# Designing a nanobody against FixK

The surface this nanobody covers on FixK, a transcriptional regulator from Bacillota, consists mainly of short strands and their adjoining loops, with a helix at one edge. It is largely polar, with lysines and a few hydrophobic side chains mixed in.

Target sequence: MMSILAQKSLLLSSKIRHISKRTTREKLLSYLYEQASASQSTQFIIPFNRQELADYLCVDRSAMSNELSKLQQEGILSFHKSAFKLIEYKQHKN

Starting nanobody: QVQLVESGGGLVQVGGSLRLSCVVSGSVDDRYFIGWYRQAPGKRREMVADIDFRLTTSYAGSVKGRFTISRDNAKKTSYLQMNNVKPEDTGVYYCRLLNDGEYWGQGTQVTVSS

Co-folded model of the target and the binder:
Amino acid sequence: MMSILAQKSLLLSSKIRHISKRTTREKLLSYLYEQASASQSTQFIIPFNRQELADYLCVDRSAMSNELSKLQQEGILSFHKSAFKLIEYKQHKN
Amino acid sequence: QVQLVESGGGLVQVGGSLRLSCVVSGSVDDRYFIGWYRQAPGKRREMVADIDFRLTTSYAGSVKGRFTISRDNAKKTSYLQMNNVKPEDTGVYYCRLLNDGEYWGQGTQVTVSS
């Protein structure tokens, strides 16, 4: 009985790790690239505030906000409120 | 509540220069995104150039090296300097501002004649 429950717990833990292979950063960039493509523009507005976006992407709000700040510091994007500019997105279209 | 007014459009000869202005009025902080877009008859509106509040710029490939976008936050004005213009630059030029909303000007016509 105890052995069976321990095995199921290990199996679920393995599945959880496998399913969540995309990092907060990867989920965020995937969403923003999709928005840029849909708007046909390097600058666009999204229909979410920070909490709504975090909920939509199924990520922690604080972790997401930190990643946005890191991405801006790295020169990959800039943002203010719900408006974004993807600085490196232009490589694909130019 | 935010209004954009473009000016400076008109007729220009091929190879010539023209400077467009976009004046931002209303209640807006300086951390907004500004872009210039154009639409030729029968074509989709396309991005020409944009600039963010950190002064990072982007250009469409067709205008790179010929057009320069800039902004003067003290005057709440964005400029598009168009040099060495070509017939394909003909169209209505629109200014667009993004912050917590999206705002467009009414556009200014640029016509490149030979």

Every structure and binding effect here comes from computation, and none has been measured. Residues are numbered sequentially along each chain, not by an antibody scheme. All mutations are in the binder, and each mutant is compared with the parent, the best design so far.

## 1. Binder positions 31 and 54

Problem: Arg31 in CDR1 rests against target His80, and Arg54 in CDR2 against target Gln72. How does Arg31→Asn/Arg54→Gly compare with the parent?

Solution: It probably underperforms, and no reliable binding pose emerges. Shortening both long side chains may remove support at the edge of the site, though we cannot say which matters more.

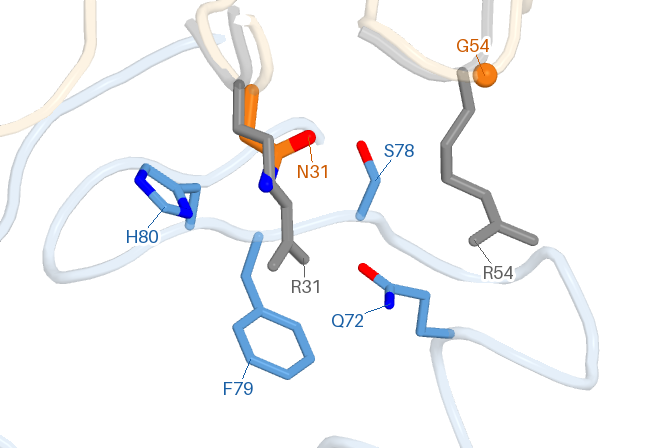
Arg31→Asn/Arg54→Gly near target Gln72 and His80, with old side chains gray, new ones orange and target residues blue. Here and below, any dashes link polar atoms that lie close in one sampled model; the text follows the consensus of the predictions, so the two can differ.

## 2. Binder position 29

Problem: Asp29 in CDR1 hydrogen-bonds to target His80. Does Asp29→Asn sacrifice binding strength?

Solution: No, predicted strength is about the same. The asparagine only grazes His80, so this hydrogen bond seems dispensable here. We keep the parent.

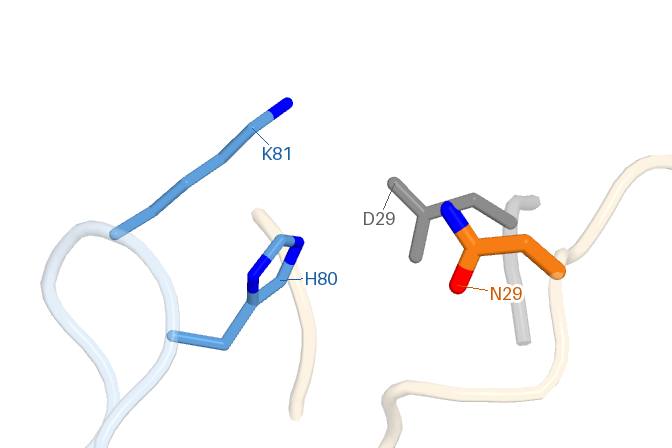
Asp29→Asn beside target His80 and Lys81.

## 3. Binder position 99

Problem: Asn99 in CDR3 brushes target Ile45 and the stretch from His80 to Ala83. Which way does Asn99→Ser shift affinity?

Solution: Neither way; affinity is likely unchanged. Serine keeps faint contact with target Ile45 and Ala83. Apparently the asparagine contributes little, and the parent stands.

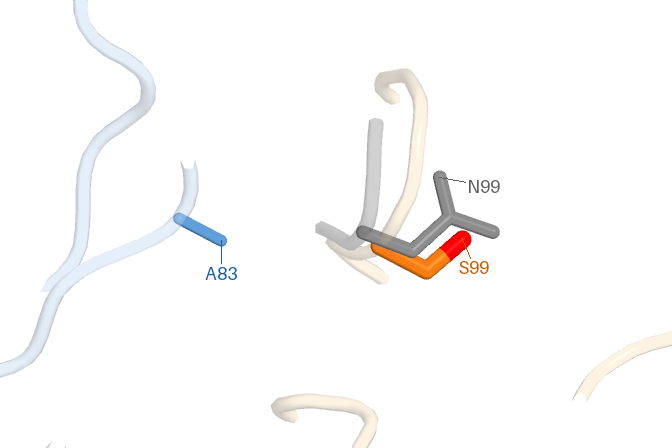
Asn99→Ser beside target Ala83.

## 4. Binder position 33

Problem: Phe33 in CDR1 nestles among target Gln43, Ser78, Phe79, Ala83, Phe84 and Lys85. If we make Phe33→Gln, do we lose affinity?

Solution: Yes, predicted affinity falls sharply, and the mutant has no dependable pose. A flat, hydrophobic ring can cover backbone and side-chain carbons across neighbouring strands. A flexible, polar glutamine presumably cannot replace that anchor.

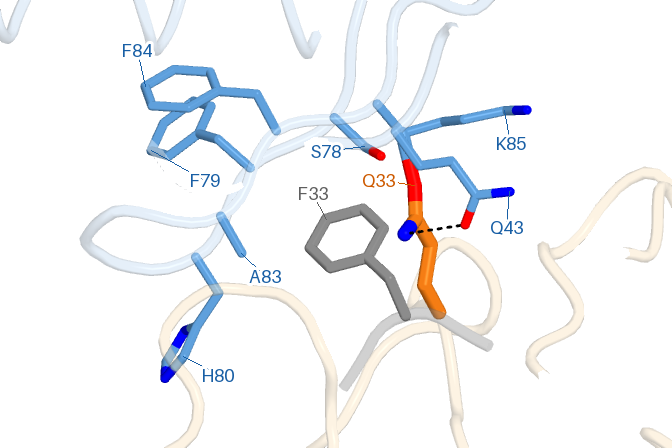
Phe33→Gln among target Gln43, Ser78, Phe79, Ala83, Phe84 and Lys85.

## 5. Binder positions 50 and 100

Problem: Asp50 in CDR2 forms a salt bridge with target Lys85, hydrogen-bonds to Thr42 and lies against Gln43. Asp100 in CDR3 forms a salt bridge with target Lys81. How does Asp50→Ser/Asp100→Ser measure up?

Solution: It probably falls far below the parent, and its placement is uncertain. Short, neutral serines cannot balance the target's lysines, a plausible cause, although the two losses need not weigh equally.

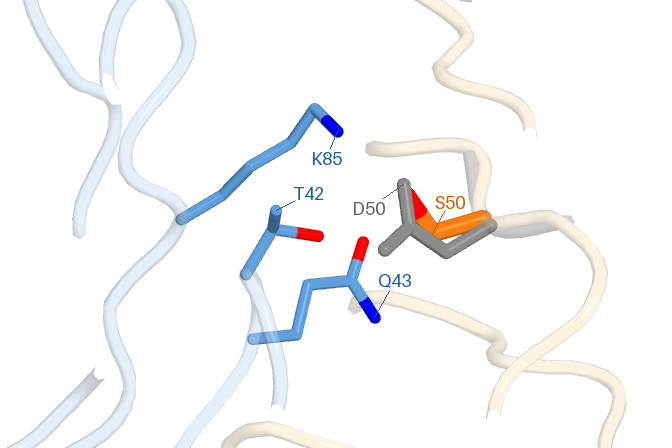
Asp50→Ser near target Thr42, Gln43 and Lys85, with the mutant laid onto the parent's pose.

## 6. Binder positions 50 and 98

Problem: Asp50 pairs with target Lys85, while Leu98 in CDR3 lies on target Gln43 and Phe44. Does Asp50→Asn/Leu98→Ile cost binding strength?

Solution: Yes, the prediction is weaker. Asn50 hydrogen-bonds to target Thr42 and Lys85 but offers no charge, while Ile98 adds contact with target Ile45 and Ala83. Binder Asp29 also loses its bond to target His80. The missing salt bridge is a reasonable suspect, but isoleucine's different shape could contribute.

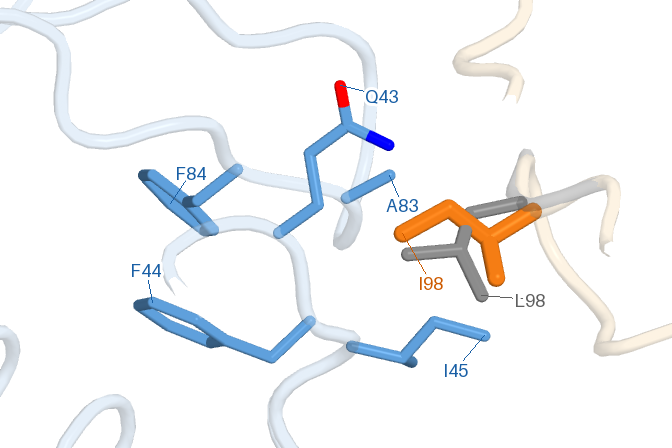
Leu98→Ile against target Gln43, Phe44, Ile45 and Ala83.

## 7. Binder position 100

Problem: Asp100 lies against target Lys81 and pairs with its charge. In which direction does Asp100→Arg move affinity?

Solution: Neither; it likely stays about level. Arginine still touches Lys81, despite bringing positive charges together. That salt bridge therefore seems to matter little, which points toward Asp50 as the larger loss in mutant 5. The parent stays.

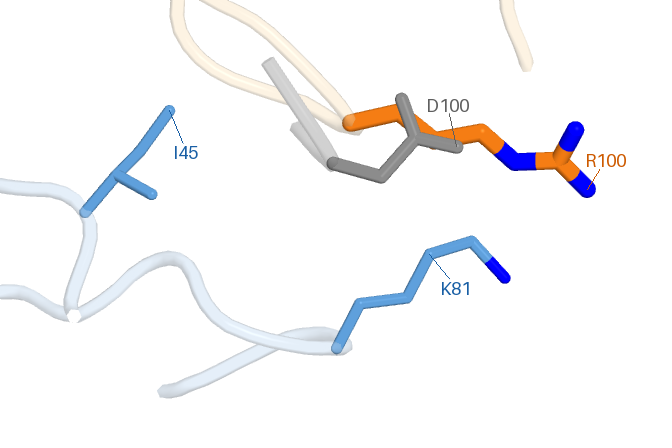
Asp100→Arg near target Ile45 and Lys81.

## 8. Binder positions 31 and 53

Problem: Arg31 leans on target His80, and Phe53 in CDR2 on target Phe79 and His80. If we make Arg31→Lys/Phe53→Tyr, do we lose affinity?

Solution: No, we are predicted to gain it. Lys31 retains the His80 contact. Tyr53 stays on target Phe79 and adds hydrogen bonds to that residue's backbone and to target Gln72, while binder Asp52 settles against target Ser78. A hydroxyl plausibly suits this polar edge, but neither mutation is tested alone. Both pass into the new parent.

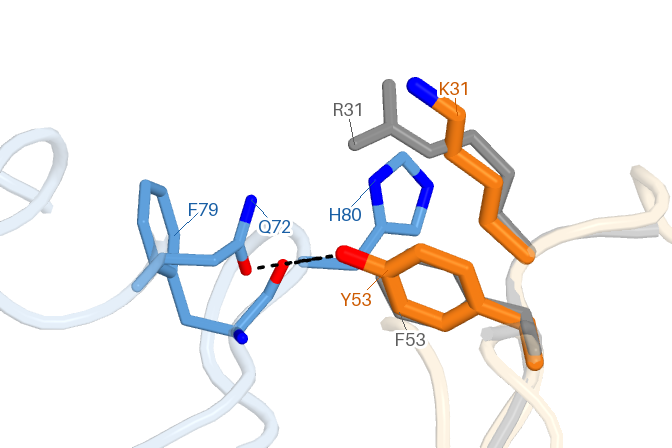
Arg31→Lys/Phe53→Tyr beside target Gln72, Phe79 and His80.

## 9. Binder position 56

Problem: Thr56 in CDR2 touches target Lys85 and Ile87. How does Thr56→Ser fare against the parent?

Solution: It probably matches it. Serine keeps the Ile87 contact and gives up Lys85, suggesting that threonine's methyl group adds little. We retain Thr56.

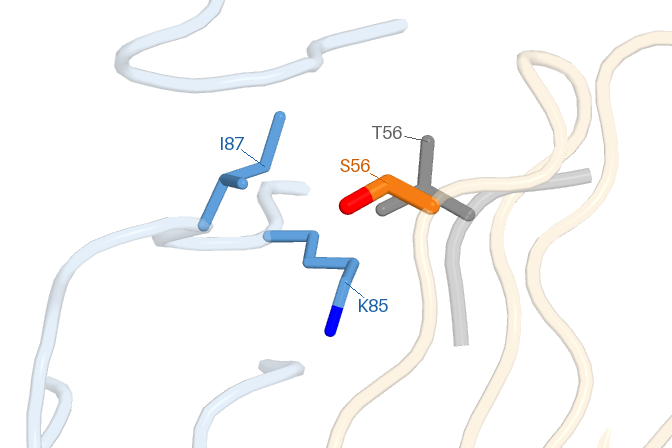
Thr56→Ser beside target Lys85 and Ile87.

## 10. Binder position 31

Problem: Lys31 lies along target His80. Does Lys31→Gly sacrifice binding strength?

Solution: Yes, modelled strength declines. Glycine hardly reaches His80. Binder Ile34 also loses its backbone hydrogen bond to target Gln43, and binder Asp52 its close fit against target Ser78. Removing the side chain may both uncover the histidine and loosen CDR1.

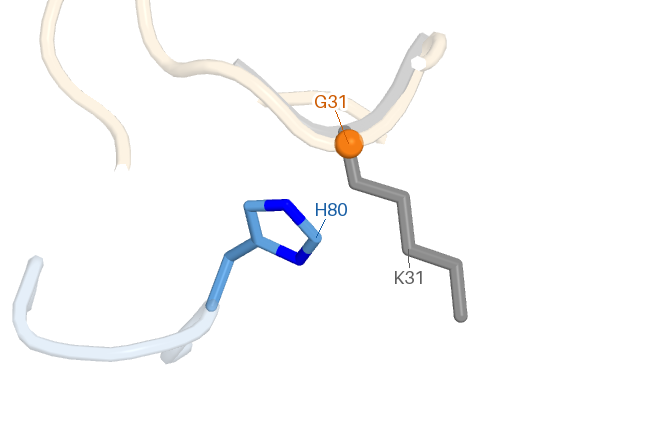
Lys31→Gly beside target His80.

## 11. Binder position 52

Problem: Asp52 in CDR2 hydrogen-bonds to target Ser78 and fits against both it and Lys85. Which way does Asp52→Phe shift affinity?

Solution: Downward; affinity likely drops steeply, and no trustworthy pose is found. Phenylalanine cannot make that hydrogen bond, and its ring is probably too bulky for this polar spot.

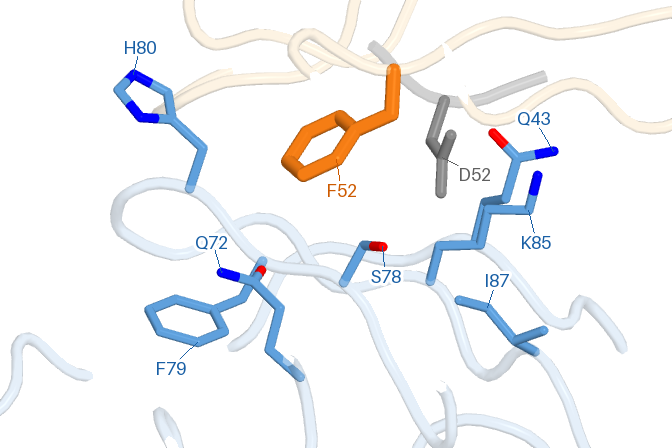
Asp52→Phe with target Ser78, Lys85 and their neighbours.

## 12. Binder position 34

Problem: Ile34 in CDR1 hydrogen-bonds through its backbone to target Gln43. Do we lose affinity with Ile34→Thr?

Solution: No, computed affinity improves. The backbone bond persists, and binder Arg96 gains a hydrogen bond to target Ser41. The effect looks indirect: a smaller side chain may let nearby residues settle differently. Thr34 joins the parent.

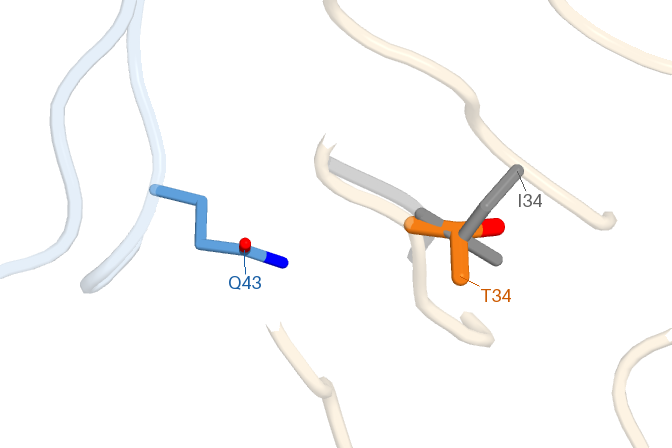
Ile34→Thr beside target Gln43.

## 13. Binder positions 29 and 31

Problem: In this parent, Asp29 hydrogen-bonds to target His80 and forms a salt bridge with target Lys81, while Lys31 rests on His80. How does Asp29→Tyr/Lys31→Ala compare?

Solution: It probably underperforms the parent. Both new residues touch His80, and Tyr29 also meets Lys81, but the hydrogen bond and salt bridge disappear. Those losses, the tyrosine's bulk or the shorter side chain at 31 could each be responsible.

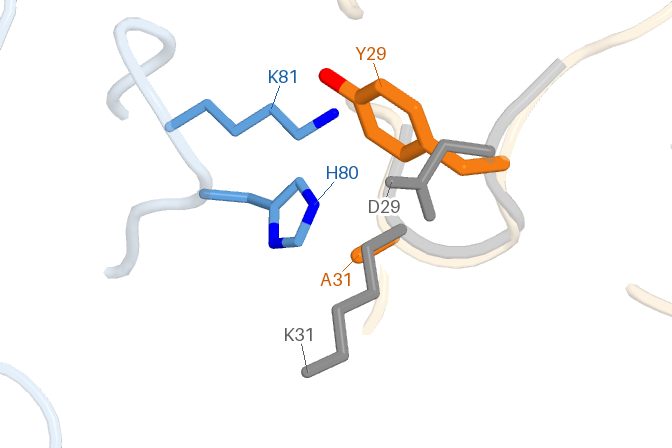
Asp29→Tyr/Lys31→Ala near target His80 and Lys81.

## 14. Binder position 56

Problem: Thr56 sits against target Lys85 and Ile87. Does Thr56→Tyr give up binding strength?

Solution: No, strength is expected to improve. Tyrosine lies on Ile87, and nearby binder Arg54 now hydrogen-bonds to target Ser78 and the backbones of Gln72 and Leu77. The ring may cover the hydrophobic isoleucine better while helping to position the arginine. Tyr56 is carried forward.

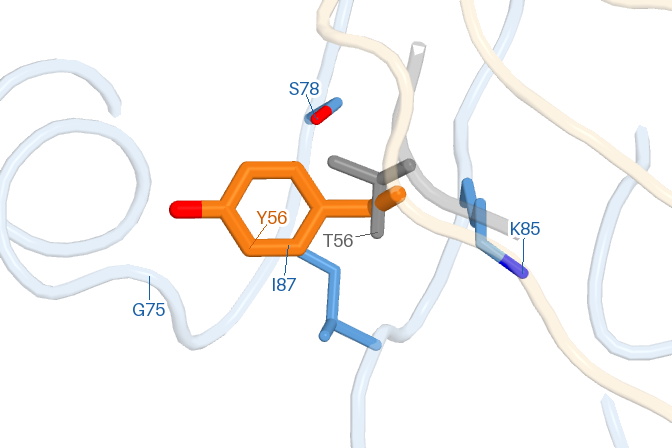
Thr56→Tyr near target Gly75, Ser78, Lys85 and Ile87.

## 15. Binder positions 29 and 98

Problem: Asp29 hydrogen-bonds to target His80, and Leu98 now covers target Gln43, Phe44 and Ile45. Where does Asp29→Glu/Leu98→Tyr take affinity?

Solution: Downward, by a large predicted margin. Glu29 keeps the His80 bond and adds a salt bridge to target Lys81, and Tyr98 touches the same residues as leucine. However, binder Arg96 loses its hydrogen bonds to target Ser41 and the Gln43 backbone. The larger ring may displace that arginine, though the pair does not isolate this effect.

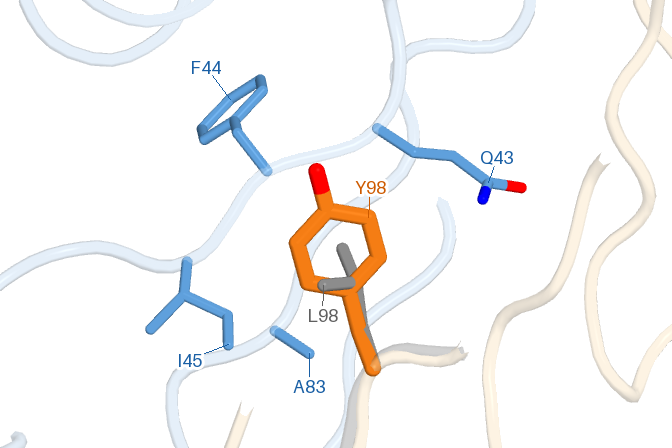
Leu98→Tyr against target Gln43, Phe44, Ile45 and Ala83.

## 16. Binder positions 51 and 58

Problem: In CDR2, Ile51 only skims target Gln43, while Ser58 touches target Thr42 and hydrogen-bonds to Lys85. If we make Ile51→Thr/Ser58→Asp, do we lose affinity?

Solution: Yes, predicted affinity falls. Asp58 makes only slight contact with Thr42 and Lys85, forming no salt bridge. Thr51 gains a backbone bond to target Gln43, and binder Asn99 gains backbone bonds to target Ser82 and Ala83. Yet binder Thr34, Tyr37 and Asp50 lose their bonds to target Gln43, Ser41 and Thr42, respectively. The interface seems to shift unfavorably, through either mutation or both.

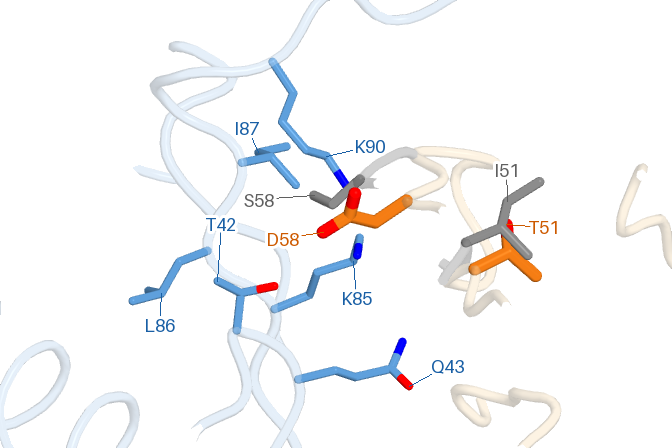
Ile51→Thr/Ser58→Asp near target Thr42, Gln43, Lys85 and Ile87.

## What this target wants from a binder

The best design is mutant 14, carrying Arg31→Lys/Ile34→Thr/Phe53→Tyr/Thr56→Tyr. It is predicted to bind far better than the starting nanobody, with a confidently modelled interface.

Final sequence: QVQLVESGGGLVQVGGSLRLSCVVSGSVDDKYFTGWYRQAPGKRREMVADIDYRLYTSYAGSVKGRFTISRDNAKKTSYLQMNNVKPEDTGVYYCRLLNDGEYWGQGTQVTVSS

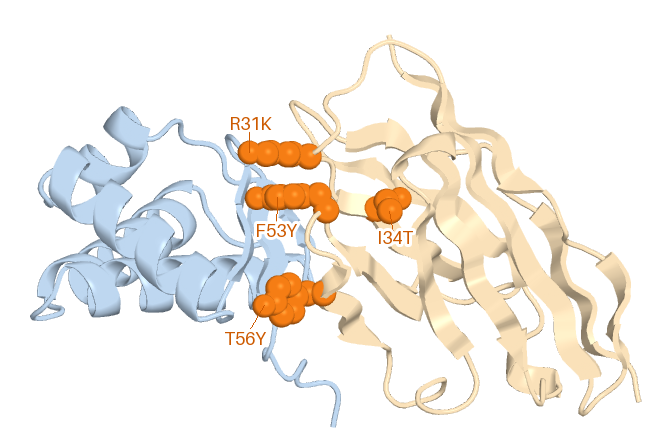
The final complex, with the target pale blue, the binder pale orange and side chains that differ from the start as orange spheres.

At the centre, the predictions favor an aromatic ring at binder position 33 and small acidic residues at 50 and 52, facing target Thr42, Ser78 and Lys85. The evidence is direct for Phe33 and Asp52, while that for Asp50 comes from paired mutations.

Around this core, they favor a long side chain at binder position 31 against target His80, threonine at 34, and tyrosine at 56 over target Ile87. Tyr53, introduced together with Lys31, combines ring contact with hydrogen bonding. Binder Tyr37, Arg54, Ser58, Arg96 and Leu98 complete the modelled interface and appear worth retaining. Positions 99 and 100 tolerate the single changes tried, and 29 accepts asparagine.

The predictions argue against glycine at 31, glutamine at 33, a bulky ring at 52 and, less certainly, neutralizing 50 or enlarging 98. They also disfavor trading away the hydrogen bonds to target Ser41, Thr42 and Gln43 for new contacts elsewhere.